# Fitting a Nanobody to a Polar Patch of Strands and Loops

How can a binder grip a surface where acidic and polar side chains lie among small hydrophobic patches? Covering a hydrophobic group is usually favorable, but a buried polar group needs a partner to replace the water it loses. That was the problem posed by this target, an ATP synthase F1 complex delta/epsilon subunit N-terminal domain-containing protein from the Parcubacteria group.

Target sequence: MLCKILSPKGIEFEGEAKSFNVKTRVGEITILDHHHPLMTILERGSGIIETASGEHREIPIQSGFLEVSPANKLTVLVQ

Starting nanobody: QVQLVESGGGVVQPGRSLRLSCAASGFTDSIYIMGWYRQAPGKQRELVARIYVSTGYLNYADSVKGRFTISRDNSKNTMYLQMNSLKPEDTAVYYCAAEVPTPRGIAETYWGQGTQVTVSS

Modelled complex:
Amino acid sequence: MLCKILSPKGIEFEGEAKSFNVKTRVGEITILDHHHPLMTILERGSGIIETASGEHREIPIQSGFLEVSPANKLTVLVQ
Amino acid sequence: QVQLVESGGGVVQPGRSLRLSCAASGFTDSIYIMGWYRQAPGKQRELVARIYVSTGYLNYADSVKGRFTISRDNSKNTMYLQMNSLKPEDTAVYYCAAEVPTPRGIAETYWGQGTQVTVSS
Repeated sequence: MLCKILSPKGIEFEGEAKSFNVKTRVGEITILDHHHPLMTILERGSGIIETASGEHREIPIQSGFLEVSPANKLTVLVQ
Repeated sequence: QVQLVESGGGVVQPGRSLRLSCAASGFTDSIYIMGWYRQAPGKQRELVARIYVSTGYLNYADSVKGRFTISRDNSKNTMYLQMNSLKPEDTAVYYCAAEVPTPRGIAETYWGQGTQVTVSS
């Protein structure tokens, strides 16, 4: 999936991702490739991106918002 | 039928060690992530340690870094948590979790029943 993570400082991550693990209001979820549309509020914690190459990136999150579009795009807004 | 069974909990003195085990059975699909979580009385369940099965990437809570080690035995579908230098603040019920991919693109999380760890003098 194409992933873009934005903060007030700019782009924290942009690229192909295999998964995104994050804490939401309803619990910890792992978003995978080819998923249904989703919108949710993020809780304080860490977001873990697994890239297409198998690297892992940790993004600290105080609050945020996540959207999965029908076009297999993941957009994350973090603070 | 999917099952996660924790074992190895108990009562120990501060500074001692325990090793937890989590045996996974009945999974027909590959497990994507396994992890340990804990819940102390009056607190929310929190992450302790996580392992990404295919890559071996490890993620630890700051409070346990350097003291706890997660590992996995692929041949037995069993996960371990080595807990060294235990402190009273580590007292909690420890839960095993496994995340399995679904056709909907969100992993489904399965939970064990938990094992009690008590650190007191």

The complexes were modelled, so all structures and binding outcomes were predictions rather than measurements. Residues were numbered sequentially along each chain, without an antibody scheme. Each mutant was compared with its parent, the best design up to that point.

## 1. E99Q

In the binder's CDR3, Glu99 hydrogen-bonded to target Thr30 and lay close to target Glu28. The edit to glutamine was predicted to stabilize the complex greatly.

Gln99 kept the bond to Thr30 and added one to Glu28. The neutral amide probably turned repulsion between carboxylates into a favorable pairing. This mutant became the parent.

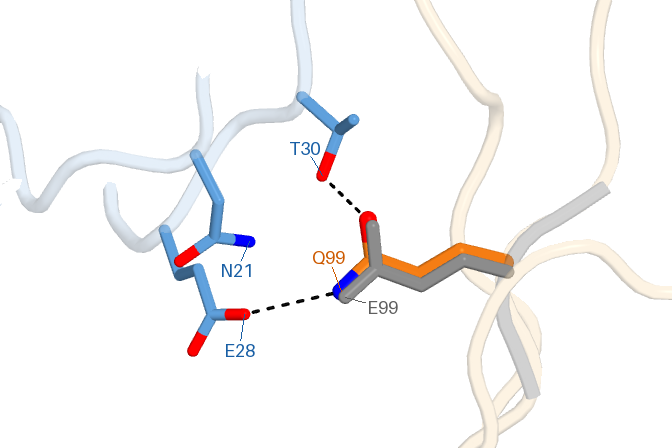
E99Q, with the old side chain gray, the new one orange, and target Asn21, Glu28 and Thr30 blue. The close-ups each come from a single predicted structure, whose polar contacts are dashed; the text follows the consensus of the predictions, so the two can differ.

## 2. G105L

Leucine replaced Gly105, a CDR3 residue whose backbone hydrogen-bonded to that of target Leu32. Predicted binding was sharply reduced.

The leucine rested against target His34, but the bond to Leu32 vanished, as did the backbone bond between binder Arg104 and target His36. Glycine's small size and flexibility probably let the two backbones meet.

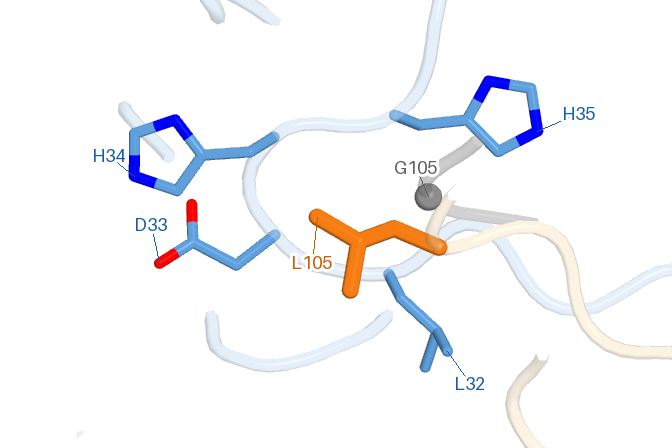
G105L beside target Leu32, Asp33, His34 and His35.

## 3. N59L and R104L

Leucines replaced CDR2 Asn59, which touched target Ile48, and CDR3 Arg104, which lay against target His36 and bonded to its backbone. The modelled interface deteriorated.

Both leucines retained the packing partners, but the backbone bond was lost. That loss may have contributed, although neither edit could be blamed separately.

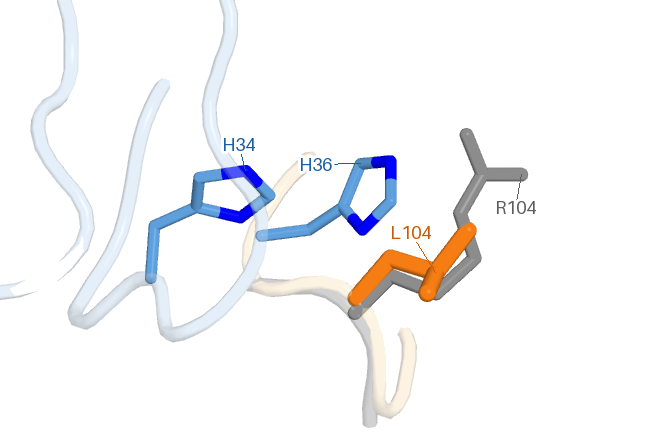
R104L near target His34 and His36.

## 4. R50K and I106M

In CDR2, Arg50 formed a salt bridge with target Glu28 and a hydrogen bond with Asn21, while CDR3 Ile106 only grazed target Thr30 and Leu32. Changing them to lysine and methionine was predicted to be advantageous, and both edits were carried forward.

Lys50 preserved arginine's interactions, and Met106 reached target Ile29 and His35. Binder Tyr32 gained contacts with target Ser19 and Thr30, though binder Arg104 lost its backbone bond. Flexible methionine may have fitted better, but this mutant did not separate the edits.

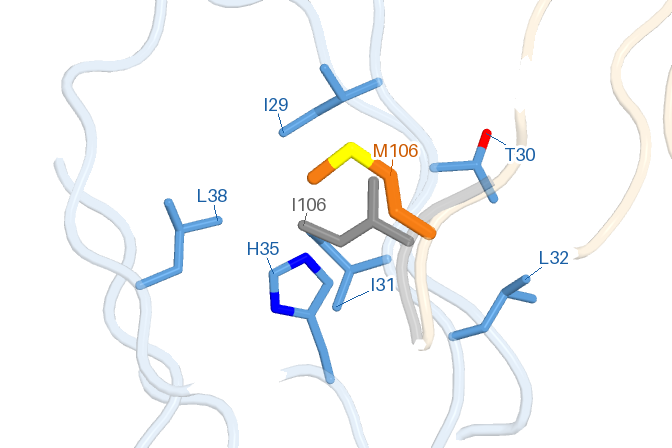
I106M among target Ile29, Thr30, Leu32 and His35.

## 5. I33P and T55R

Proline replaced CDR1 Ile33, which lightly brushed target Asn21 and Thr30, and arginine replaced CDR2 Thr55, which packed against and hydrogen-bonded to target His56. The pair was predicted to be severely damaging.

The mutant could not be placed reliably on the target. Proline might have distorted CDR1, or arginine might have been too bulky beside His56.

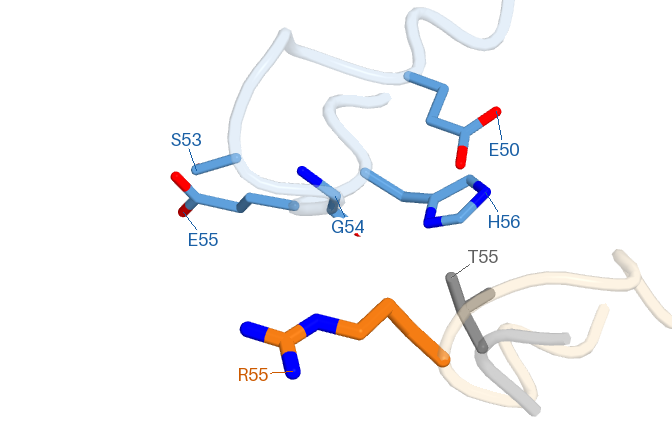
T55R near target Glu50, Gly54 and His56.

## 6. R104G

Binder Arg104, now only skimming the target loop from His34 to His36, was cut back to glycine. Predicted binding was essentially unchanged, and the parent was retained.

Glycine made equally faint contact, suggesting that the arginine side chain had contributed little in this parent.

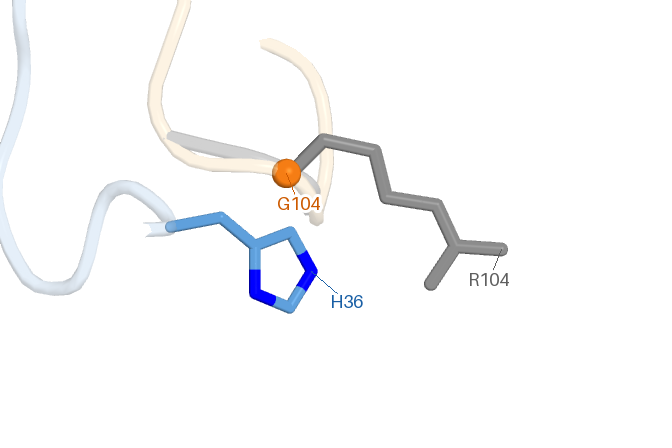
R104G beside target His36.

## 7. Y57M and A107I

CDR2 Tyr57 lay against target Ile48 and His56 and hydrogen-bonded to Glu58, while CDR3 Ala107 shared a backbone bond with target Thr30. Substituting methionine and isoleucine, respectively, was predicted to destabilize the complex greatly.

No trustworthy binding arrangement emerged. Losing the tyrosine's contacts and crowding the target strand with isoleucine were both plausible causes.

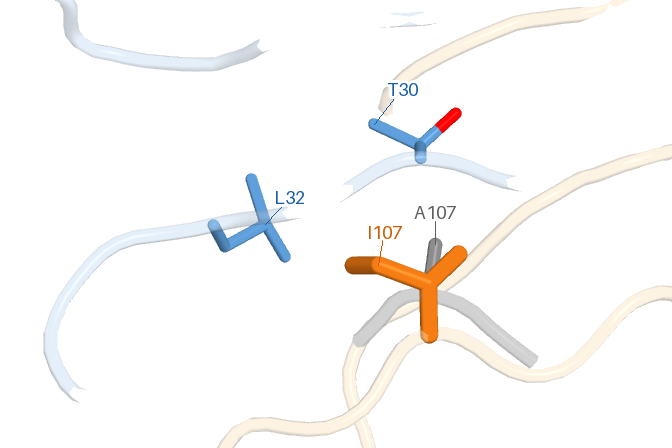
A107I, laid onto the parent's pose, beside target Thr30 and Leu32.

## 8. L58I and R104G

CDR2 Leu58, which had no consistent target partner, became isoleucine, and binder Arg104, at the fringe of the target's histidine loop, became glycine. These edits were predicted to be tolerated, without clear benefit, and were not kept.

Neither position gained a contact, although binder Lys50 now packed against target Glu28. Both side chains seemed peripheral.

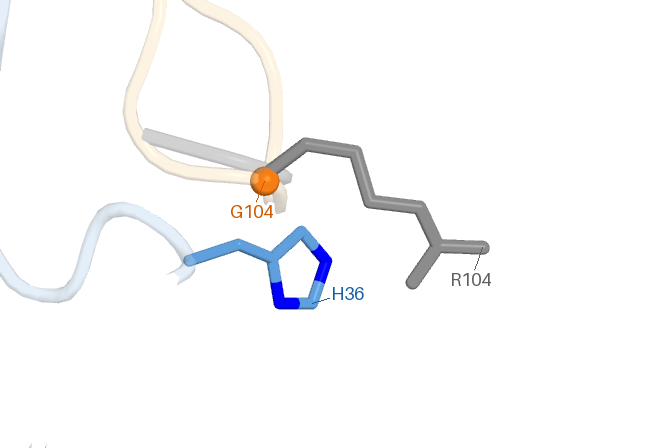
R104G in the double mutant, with target His36.

## 9. T109V

Valine replaced CDR3 Thr109, which made no lasting contact with the target. The modelled interface neither improved nor deteriorated appreciably, so the parent stayed.

Val109 just brushed target Glu28. Exchanging a hydroxyl for a methyl probably mattered little at this margin.

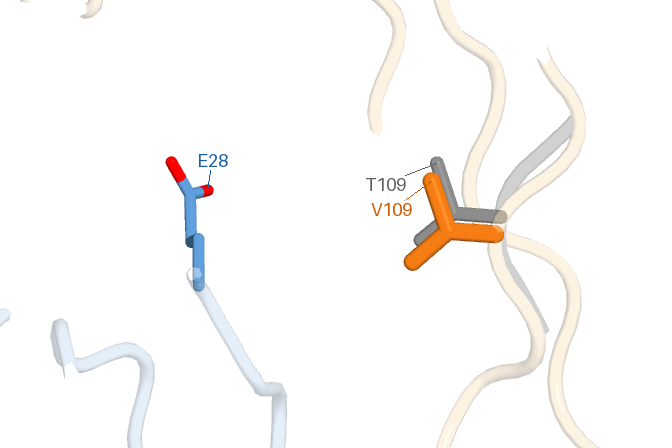
T109V near target Glu28.

## 10. Y32L and Y52K

CDR1 Tyr32 hydrogen-bonded to target Ser19 and Glu50 and covered Ser19, Thr30 and Leu32. CDR2 Tyr52 rested on target Ile48 and His56. With leucine and lysine in their respective places, predicted binding was greatly reduced.

The new leucine touched only target Leu32, and binder Pro101 lost its contact there. Lys52 bonded to target Ser19 and formed a salt bridge with Glu50. Those polar gains apparently could not repay the loss of both aromatic rings.

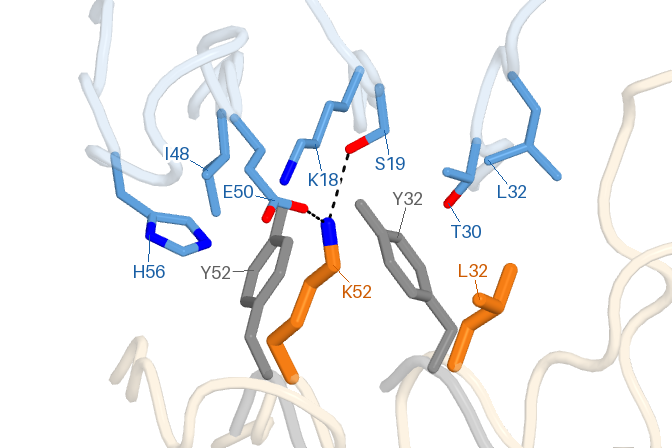
Y32L and Y52K with target Ser19, Leu32, Ile48, Glu50 and His56.

## 11. S54R

Ser54 in CDR2 lacked a regular target contact. Arginine there was predicted to be tolerated but no real advantage, and it was not carried forward.

Arg54 came near the like charge of target Lys18. Perhaps water and side-chain mobility softened the repulsion.

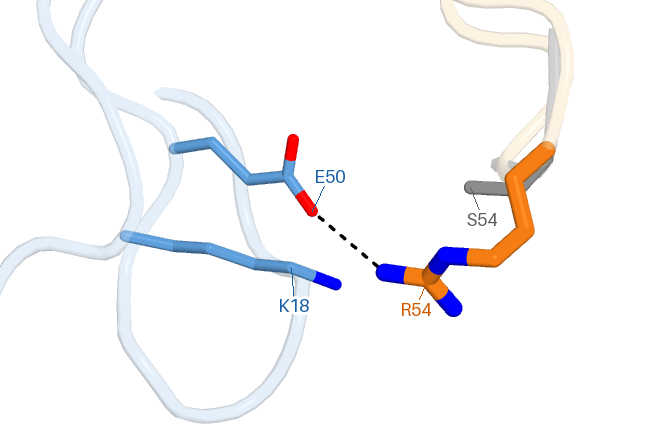
S54R near target Lys18 and Glu50.

## 12. T102V and R104G

In CDR3, valine replaced Thr102, which had no stable target contact, and glycine replaced Arg104, which grazed the target's histidine loop. Predicted binding was improved, making this mutant the parent.

Gly104 formed a backbone bond with target His36, and binder Lys50 packed against target Glu28, while binder Ala107 lost its backbone bond to target Thr30. Because R104G alone had been neutral, T102V appeared to matter, by itself or together with glycine. Val102 found no steady partner, so it may have acted through loop shape.

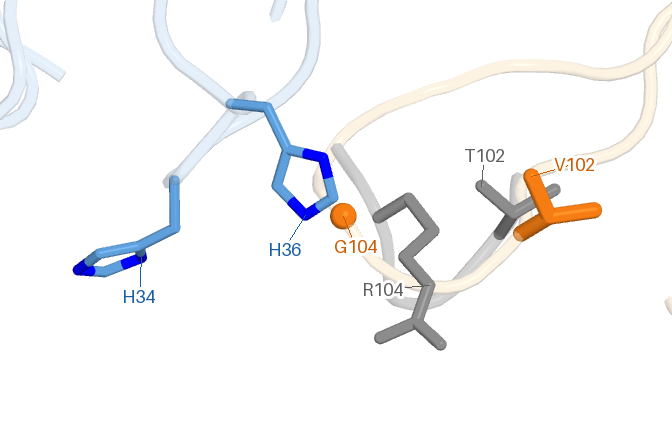
T102V and R104G with target His34 and His36.

## 13. Y57F

In this parent, binder Tyr57 leaned on target Ile48 and His56. Removing its hydroxyl left predicted binding about the same, and tyrosine was retained.

Phe57 kept both contacts, suggesting that the ring did most of the work.

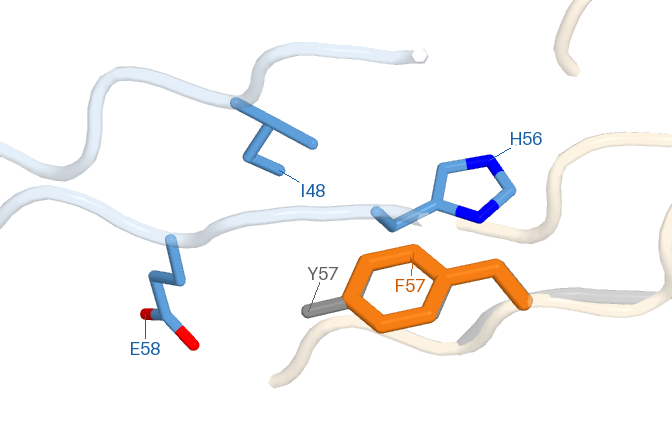
Y57F beside target Ile48, His56 and Glu58.

## 14. P101F

CDR3 Pro101 sat against target Leu32. Phenylalanine in its place was predicted to destabilize the complex.

Phe101 still touched that leucine but gained no new partner, and binder Lys50 lost its packing against target Glu28. Proline's compact, rigid ring probably supported the loop better.

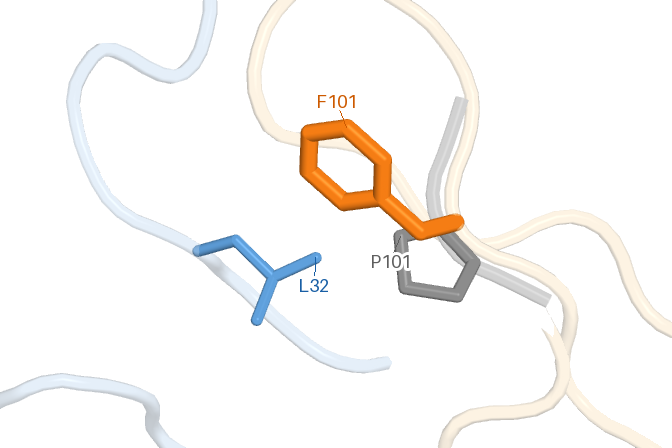
P101F beside target Leu32.

## 15. I33V and T55V

Valines replaced binder Ile33, now packed against target Asn21, and binder Thr55, which touched and hydrogen-bonded to target His56. The modelled interface deteriorated drastically.

The mutant's position was too uncertain for contacts to be read. Valine is shorter than isoleucine and lacks threonine's hydroxyl, so lost packing, a lost hydrogen bond, or both could have been responsible.

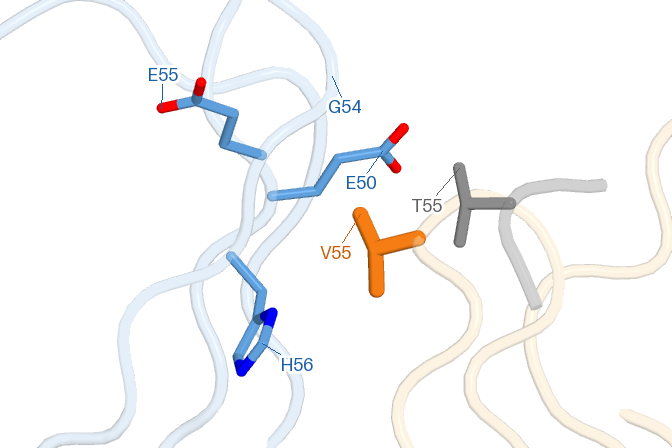
T55V near target Glu50, Gly54 and His56.

## 16. M106I

Binder Met106, which rested against target His35, was returned to isoleucine. The reversal was predicted to be damaging.

Ile106 still contacted His35, and binder Ala107 regained its backbone bond to target Thr30, but binder Gly104 lost its bond to target His36. Unbranched methionine seemed to seat this loop better, supporting a role for it in mutant 4.

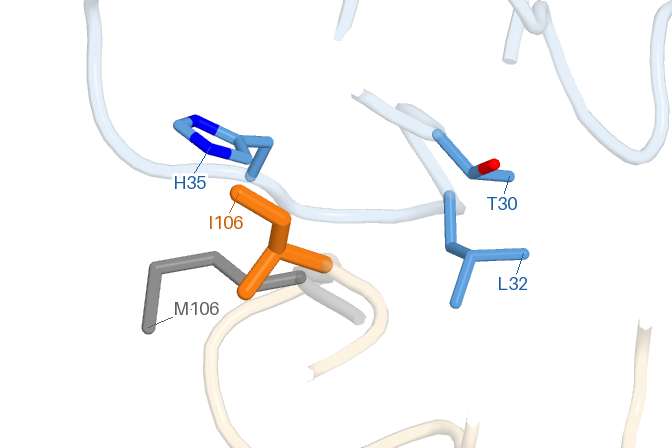
M106I among target Thr30, Leu32 and His35.

## 17. Y52K and P101Q

Lysine replaced binder Tyr52, which covered target Ile48 and His56, and glutamine replaced binder Pro101, which touched target Leu32. Together they were predicted to destabilize the complex severely.

Lys52 hydrogen-bonded to target Ser19 and His56 and formed a salt bridge with Glu50, but no longer touched Ile48. Gln101 kept proline's contact, while binder Thr55 lost its bond to His56. New polar contacts again seemed a poor exchange for aromatic packing, although Y52K was never tested alone and losing proline may also have hurt.

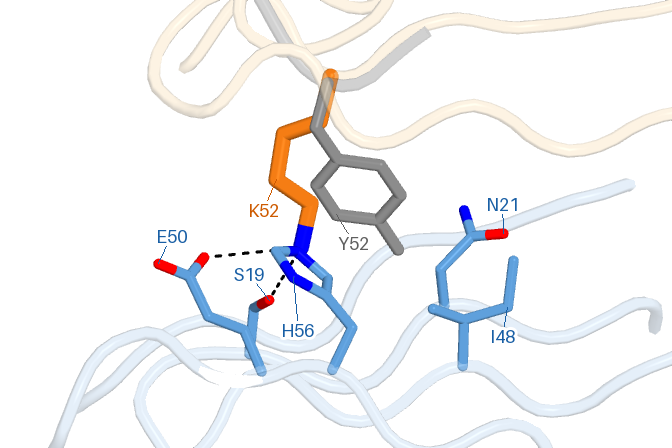
Y52K among target Ser19, Ile48, Glu50 and His56.

## What this target wanted from a binder

The best design was mutant 12, carrying R50K, E99Q, T102V, R104G and I106M. Its interface was modelled with confidence, and predicted binding was greatly improved over the start.

Final sequence: QVQLVESGGGVVQPGRSLRLSCAASGFTDSIYIMGWYRQAPGKQRELVAKIYVSTGYLNYADSVKGRFTISRDNSKNTMYLQMNSLKPEDTAVYYCAAQVPVPGGMAETYWGQGTQVTVSS

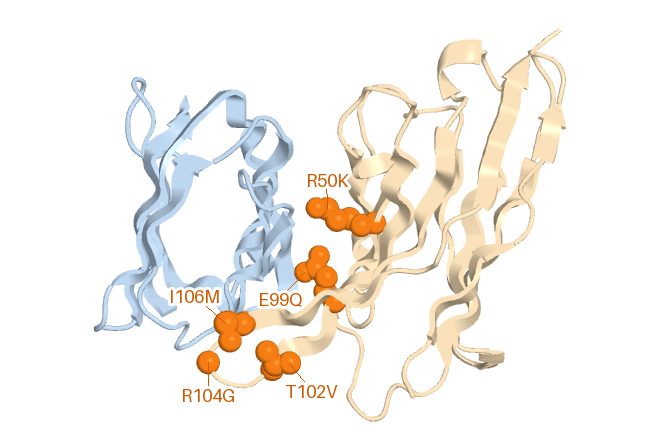
The final complex, with the target pale blue, the binder pale orange, and side chains changed from the start as orange spheres.

Around target Glu28, the predictions favored a neutral amide at binder position 99 and a positive residue at 50, alongside a hydrogen bond from framework Tyr37. They favored keeping aromatic rings at binder positions 32, 52 and 57, over target Leu32, Ile48 and His56, although the hydroxyl at 57 was dispensable. Binder Ile33 and Thr55 also seemed worth preserving. The evidence for those two residues and for the rings came from paired edits.

Along the target loop from Leu32 to His36, the predictions favored a CDR3 able to pair backbone with backbone, with glycines at 104 and 105 accompanied by Pro101, Val102 and Met106. They argued against an acid facing target Glu28, against bulk at binder positions 101 and 105, and against trading aromatic packing for extra polar contacts.